Substitutions in a minibinder against a Treponema CheW-like protein

The starting design was a helical minibinder of 70 residues, modelled with its first and third helices lying against a surface formed largely by beta strands. That surface belonged to a CheW-like domain-containing protein from an unclassified Treponema. All structures, and all judgments of stronger, weaker or unchanged binding, came from computation rather than measurement.

Target sequence, possibly a single domain: MSGETSSGSVMLVVFAAGDSFMAFDARSVGEVIRVPAITKAYGAPPYVLGVVNLRGRIITVIDLEAKLALNRTEASDPRLLVIEERGGEAVGVYVPALRDVLEVDSSEILPVRADSNGGDADCVIGTLRREDILAAVLDPKRTLAA

Starting binder sequence: SRREVREAKRELRRLFRLLLSISADAEGVEEEVEELRREKIATLATDNLERIKALYRKMVEFIRRVIHAN

In silico complex, binder last:
């Protein structure tokens, strides 16, 4: 049994996606950068925008809205979220608008019910509820799975 | 505890990396970023958990200002 206390703070990178807000845990996000020039990768799935060269690293870039089949959000502050998983390759996640970086209490993140997937996506692990924002918190591994 | 201090220092370093990436192309913040870098170096030289946490919050507030300044 995991008796860990997770009542501490969680840092979230919050962005617009579809007609809503979404977030990743900032511990998975190595960098948040303006979108560099993307080299198209022919033959890749349609949600793959291509690759970028980030200081000598070749990073695959995915379009999050396309990956999750969401409506298109107007790109008012487009960013590349560089997701870094231990032992894995970094992946760039294109989002149309960075919204905020928030330190929240873990109690503000309502877990997804185990008996249903909430009808939306199997990559959502919780919902941030704040007075002025409601955001789906995504599991980066499940979000980026092919 | 010493574990708490080590973990807080690790989180402060990670947050500063994120801060640099978010603010890299922001106008007019370069001096404030360098000031935060100097504070980070001084703070990491201590084992003062409260000082580490205070700088962490200051960095979060700076990041939010940059994002919201648009």
């Amino acid at each position: 049994m995991s008796g860990e206390t997770s009542s501490g703070s969680v840092m979230l990178v919050v962005f617009a996606a579809g007609d809503s807000f979404m977030a990743f845990d900032a511990r998975s996000v190595g960098e948040v950068i303006r979108v560099p020039a993307i080299t198209k990768a022919y033959g890749a799935p349609p949600y793959v925008l291509g690759v970028v060269n980030l200081r000598g690293r070749i990073i695959t870039v995915i379009d999050l809205e396309a990956k999750l089949a969401l409506n298109r959000t107007e790109a008012s502050d487009p960013r590349l979220l560089v997701i870094e998983e231990r032992g894995g390759e970094a992946v760039g996640v294109y989002v149309p608008a960075l919204r905020d970086v928030l330190e929240v209490d873990s109690s503000e993140i309502l877990p997804v019910r185990a008996d249903s997937n909430g009808g939306d996506a199997d990559c959502v692990i919780g919902t941030l509820r704040r007075e002025d924002i409601l955001a789906a918190v995504l599991d980066p591994k499940r979000t980026l799975a092919a | 505890s010493r574990r708490e201090v080590r973990e807080a220092k690790r989180e402060l370093r990670r947050l500063f990396r994120l801060l640099l990436s978010i603010s890299a192309d922001a106008e007019g913040v370069e001096e404030e970023v360098e000031e935060l870098r100097r504070e980070k170096i001084a703070t990491l030289a201590t084992d003062n958990l409260e000082r580490i946490k205070a700088l962490y919050r200051k960095m979060v507030e700076f990041i939010r200002r940059v994002i919201h300044a648009n």

On binder helix 1, E11 formed a salt bridge with target R27, which also lay near the like charge of binder R14. Binder R17 paired with target E31 and E84. Binder L18, S21 and I22 covered target E31 and V32, with the serine hydrogen bonding to the valine's backbone, and D25 in the following loop rested on target R34. On helix 3, Y56 and V60 lay against target M11, while I63, R64, I67 and H68 engaged the target segment from L98 to V101. Each round modified the best design so far, called the parent sequence, and was compared with it.

In round 1, R17Q/V60M/N70L was predicted to impair binding severely. The neutral glutamine lost the salt bridges to target E31 and E84, and M60 lay on target V101 and L102 instead of M11. The terminal leucine only grazed target D77. Binder E11 and L18 also lost contacts while L15 gained one, suggesting a shift of helix 1, although no single substitution could be blamed.

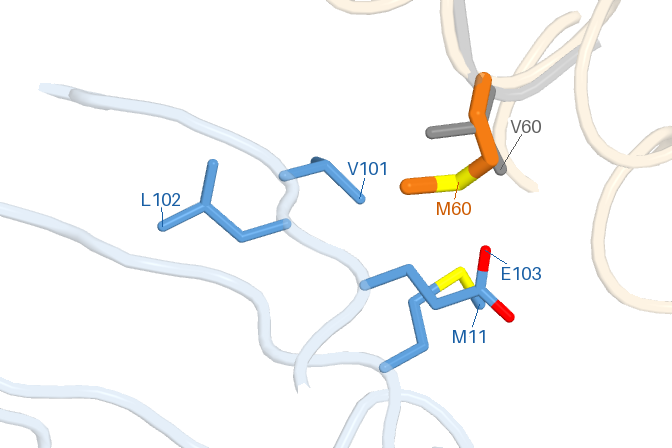
V60M beside target M11, V101 and L102, with the old side chain gray, the new one orange and target residues blue. In every panel, a dashed line is a polar contact in that particular model; the text follows the consensus of the predictions, so the two can differ.

Round 2 tested E11Q/R17M/I22L, which greatly impaired predicted binding. L22 still lay on target V32, but Q11 met target R27 without a salt bridge, and M17 traded its acidic partners for a glancing contact with target G30. Lost charge pairing and the altered branching at position 22 were both possible causes.

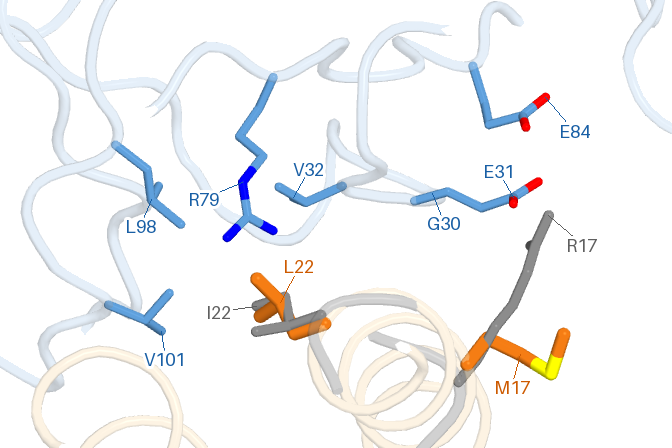
I22L and R17M with target G30, E31, V32 and E84.

E11V/I22Y, in round 3, was also predicted to impair binding sharply, and no reliable bound arrangement emerged. Valine removed the charge facing target R27, while tyrosine may have been too bulky for the space that I22 occupied against target V32.

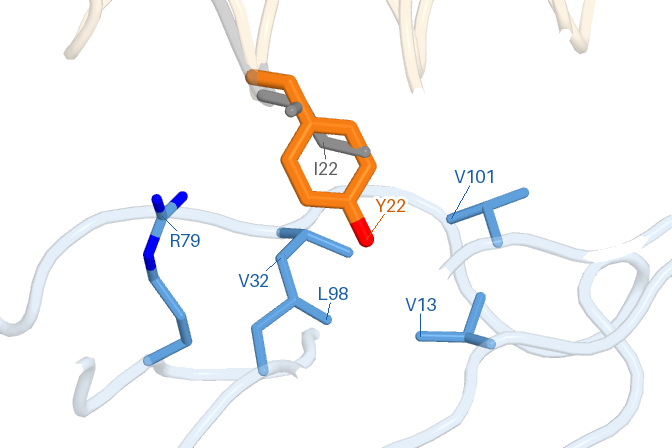
I22Y laid onto the parent's pose, near target V32, L98 and V101.

Round 4 introduced E11A/S21V, and predicted binding fell steeply. The binder could not be placed with confidence. Besides removing the acid at position 11, the pair eliminated the serine hydroxyl, the likely partner of the target V32 backbone. A branched, nonpolar side chain cannot supply that hydrogen bond.

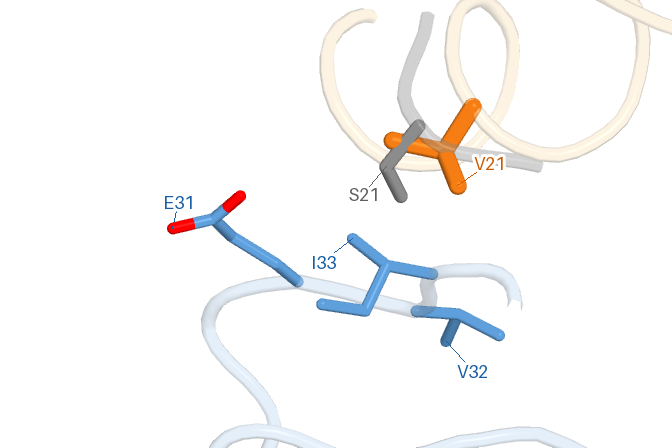
S21V beside target E31, V32 and I33.

In round 5, E50A/Y56F was predicted to improve binding. Position 50 on helix 3 made no lasting target contact before or after. F56 retained the packing on target M11 and added target E103, so a ring without its hydroxyl may have fitted better, though an indirect effect of the helix-favoring alanine could not be excluded. Both substitutions entered the parent sequence.

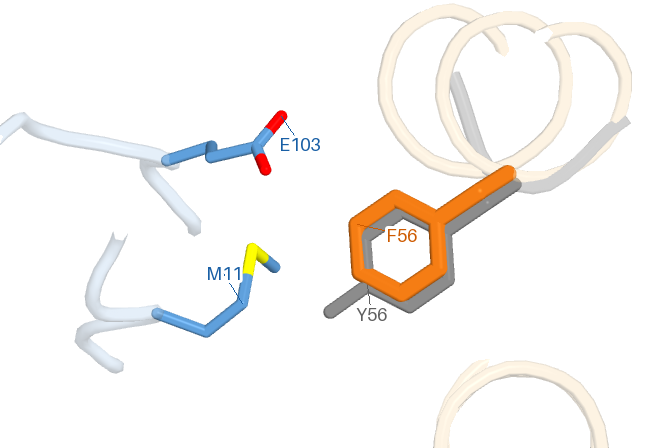
Y56F with target M11 and E103.

Round 6 combined L18K/D25H and was predicted to impair binding heavily, leaving the bound position uncertain. Lysine put a charge where leucine had packed against target E31 and V32, and histidine removed the acid that paired with target R34 in the parent. Either change could have accounted for the result.

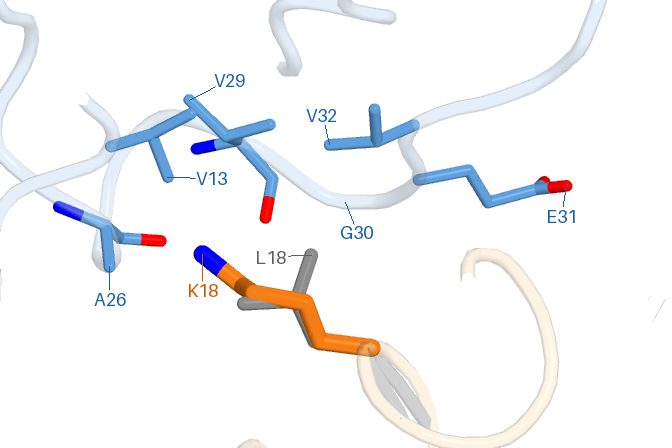
L18K laid onto the parent's pose, near target V29, E31 and V32.

A large impairment was likewise predicted for L18E/I67K in round 7, which yielded no dependable complex. Both substitutions placed charges at hydrophobic packing sites, I67 having lain across target L98, D100 and V101. The cost of burying charged groups offered a plausible explanation.

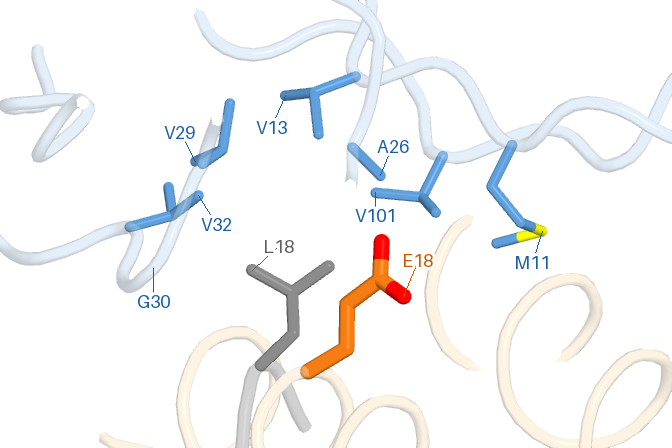
L18E laid onto the parent's pose, near target V13, V29 and V32.

In round 8, R14Q/D25E strongly impaired modelled binding. E25 preserved the salt bridge with target R34. However, R14 had hydrogen bonded to the backbone of target A26 and R27, whereas Q14 scarcely reached the latter, and the salt bridge from binder E11 disappeared. The contacts pointed toward position 14, where backbone bonding may have outweighed repulsion between the arginines.

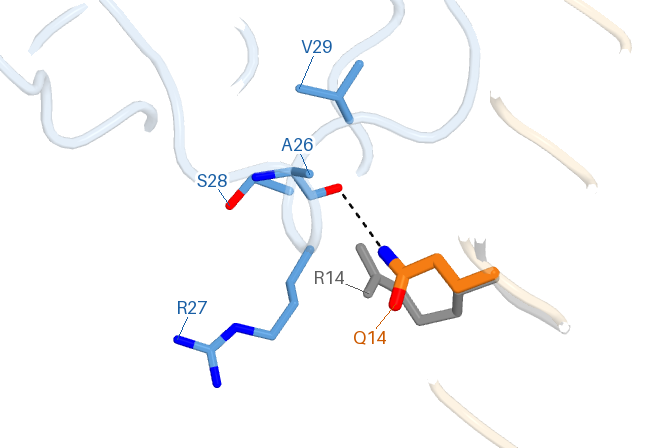
R14Q beside target A26, R27 and V29.

Round 9 brought S21N/R64I, predicted to impair binding by a wide margin. No trustworthy placement was found. Asparagine may have crowded the close approach of position 21 to the target strand, and isoleucine could not replace the salt bridge between binder R64 and target D100.

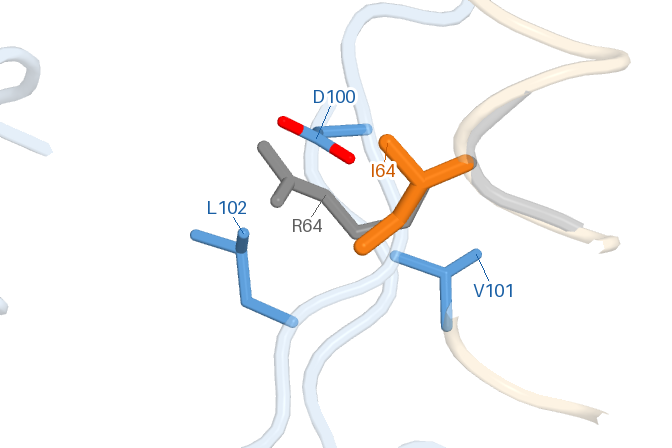
R64I laid onto the parent's pose, near target D100, V101 and L102.

With I67L/H68N in round 10, predicted binding was again much weaker, and the docking was unresolved. These fairly mild substitutions altered the shape presented to target L98 and V101 and shortened the hydrogen-bond partner of target D100. The end of helix 3 appeared sensitive to geometry as well as polarity.

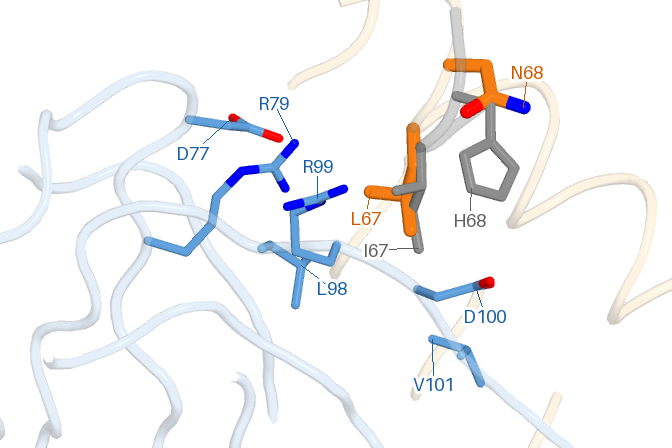
I67L and H68N with target L98, R99, D100 and V101.

S21Y/F56N, tested in round 11, was predicted to impair binding severely and gave no reliable interface. It placed a large ring where serine had fitted against the target backbone, and removed the ring that covered target M11. Crowding at one site and lost packing at the other were both plausible.

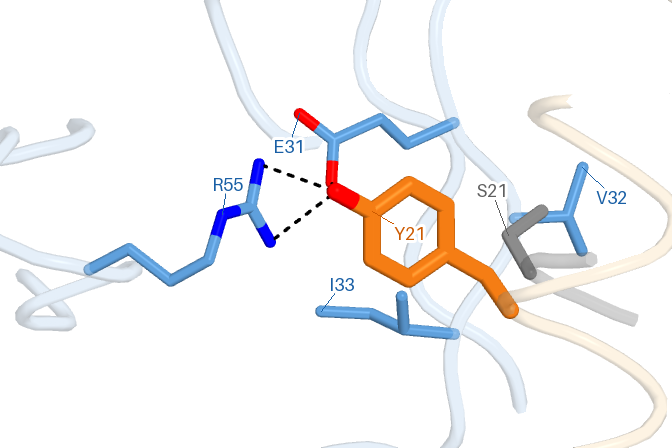
S21Y near target E31, V32, I33 and R55.

Round 12 introduced N48D/R57H, which improved predicted binding. Loop position 48 had no steady target contact in either form. On helix 3, binder R57 had only brushed target E103, whereas H57 hydrogen bonded to it, a possible source of the gain. Binder R14 moved away from the charge of target R27, and the E11 salt bridge was lost, suggesting that this bridge was dispensable. Both substitutions were carried forward.

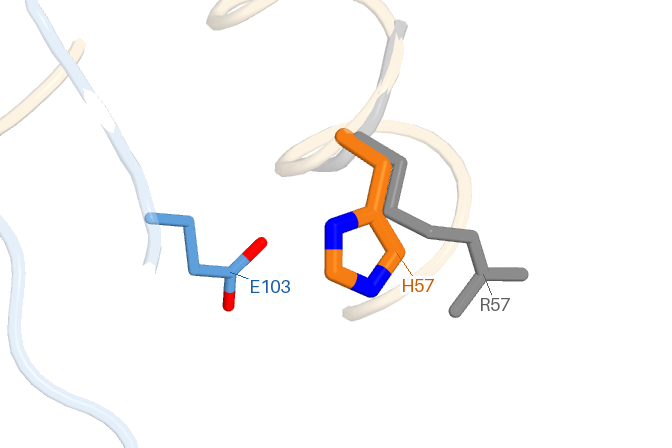
Binder R57H beside target E103.

In round 13, L15M/D25E/I67E was predicted to impair binding greatly, with no well-defined complex. L15 had made only marginal contact with target M11, and E25 had kept its salt bridge in round 8. Suspicion therefore fell mainly on E67, which replaced hydrophobic packing with a negative charge beside target D100.

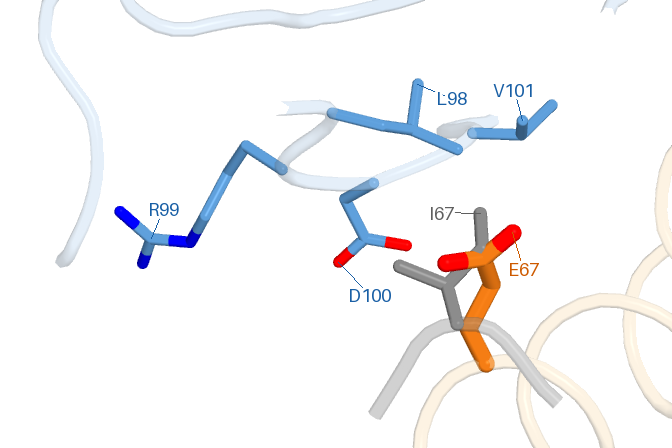
I67E with target L98, D100 and V101.

Binder substitutions E31G/I63M left predicted binding essentially unchanged in round 14 and were not retained. Position 31 on helix 2 did not engage the target, and M63 touched target V101 more lightly than isoleucine had. Binder R17 lost its salt bridge to target E31 but also its proximity to the like charge of target R57. New contacts from binder R14, L15 and R64 may have offset the losses.

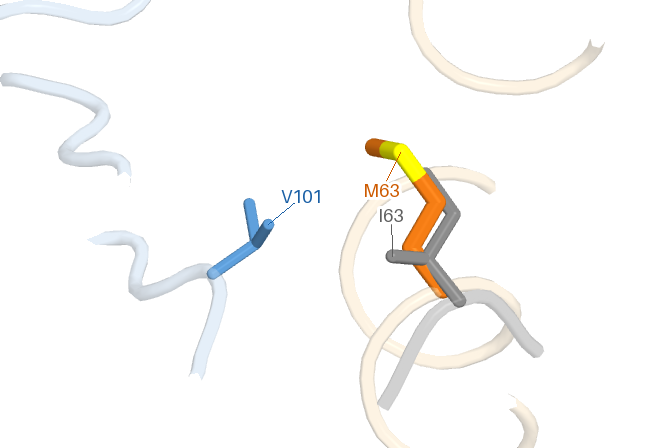
I63M beside target V101.

Round 16 was preceded by I22E/R64N in round 15, for which a large impairment of binding was predicted. The bound arrangement was uncertain. Glutamate brought a charge to the nonpolar contact with target V32, and asparagine, like isoleucine earlier, removed the positive partner of target D100.

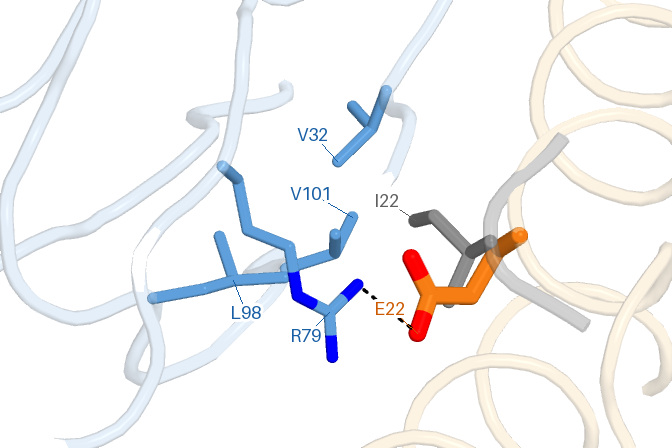
I22E near target V32, R79, L98 and V101.

E11L/H57R, in round 16, was predicted to impair binding sharply. Restoring arginine removed the hydrogen bond to target E103, consistent with a useful role for H57. However, L11 also shifted toward target S9 and M11, and binder R17 lost contact with target G30 and E31, so the reversion could not be held solely responsible.

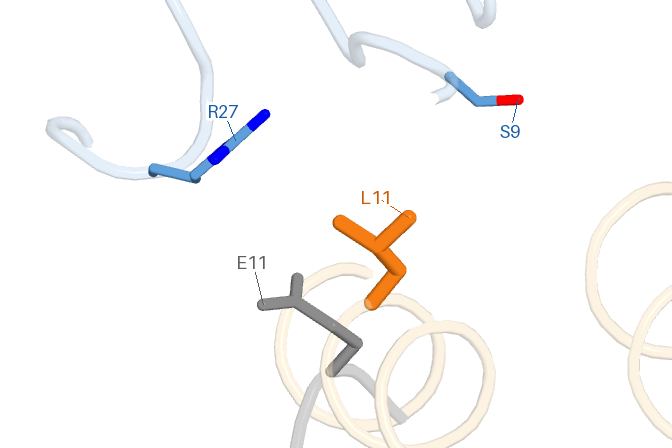
E11L with target S9 and R27.

In round 17, L15A/E61Q/I63M was predicted to improve binding and became the parent sequence. The substituted residues' own contacts did not explain this: A15 grazed target M11, M63 grazed target M11 and V101, and Q61 had no steady partner. Elsewhere, binder L18 gained packing on target V29, V60 moved from target M11 to V101, and binder R64 also settled on that valine. The helices may have seated more favorably, although I63M had brought no net gain in its earlier pairing.

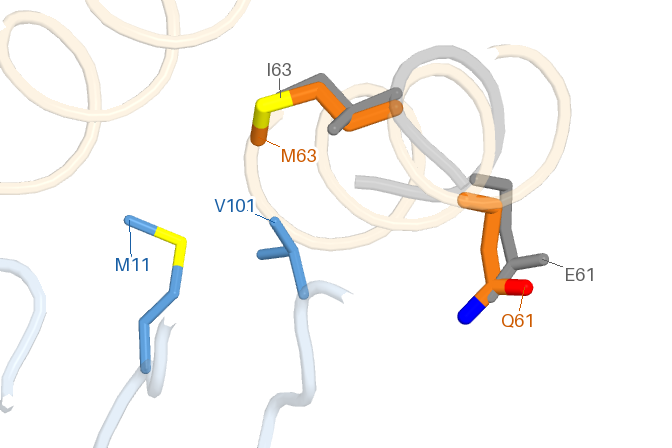
I63M and E61Q with target M11 and V101.

Round 18 tested R14H/A15S, which was predicted to preserve binding at about the same level. H14 exchanged packing on target R27 for hydrogen bonds to the backbone of target A26 and V29, apparently an even trade. S15 remained at the fringe of target M11. The parent sequence was kept.

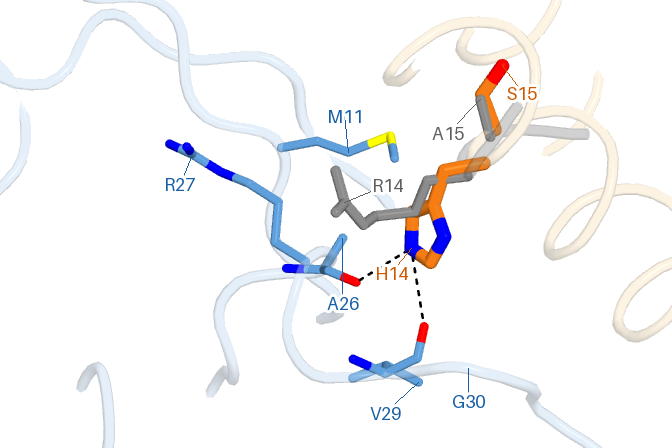
R14H and A15S near target M11, A26, R27 and V29.

E11P/F56L made little difference to predicted binding in round 19 and was not adopted. Position 11 stayed peripheral. L56 kept contact with target E103 but not M11, and binder H57 lost its hydrogen bond. New contacts from binder R14 to target A26 and V29, and firmer packing of binder M63 on target V101, may have compensated.

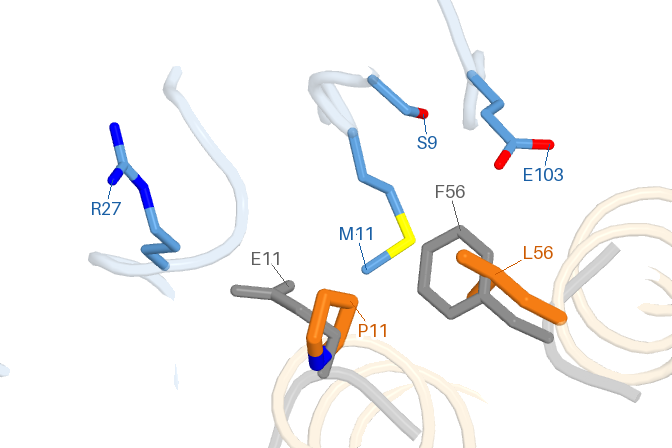
F56L and E11P with target M11, R27 and E103.

The best design overall came from round 17. It carried L15A/N48D/E50A/Y56F/R57H/E61Q/I63M and was predicted to bind far better than the starting design.

Final binder sequence: SRREVREAKRELRRAFRLLLSISADAEGVEEEVEELRREKIATLATDDLARIKALFHKMVQFMRRVIHAN

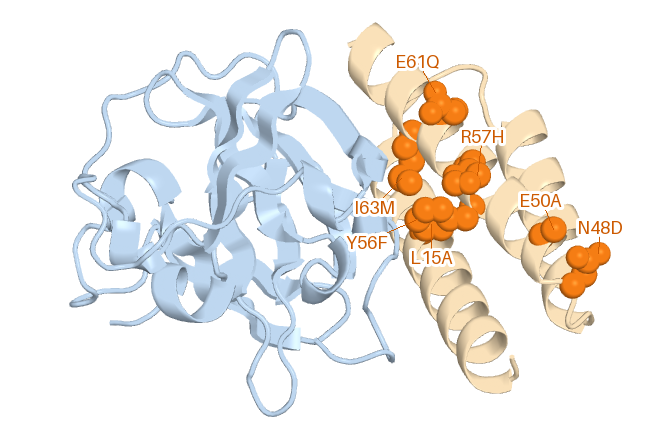
The final complex, with the target pale blue, the binder pale orange and side chains that differ from the start shown as orange spheres.

The predictions favored hydrophobic packing on the target strands, flanked by matched polar contacts, although every preference was inferred from combined substitutions. On binder helix 1, they favored aliphatic L18 and I22 against the target segment from V29 to V32, and a small hydrogen-bonding S21 at the target V32 backbone. Arginine or histidine suited position 14, and the loop retained an acidic D25 opposite target R34. On helix 3, they favored a hydrophobic residue at 56, either phenylalanine or leucine, together with H57 near target E103, V60 and I67 on target V101, and R64 and H68 as polar partners of target D100.

Binder positions 11, 15 and 63 tolerated some variation, and the starting salt bridges from E11 and R17 were absent from the final interface. The predictions disfavored variants that placed charges at 18, 22 or 67, enlarged S21, reshaped I22 or the I67 and H68 pair, carried R14Q or F56N, or removed the positive charge at 64.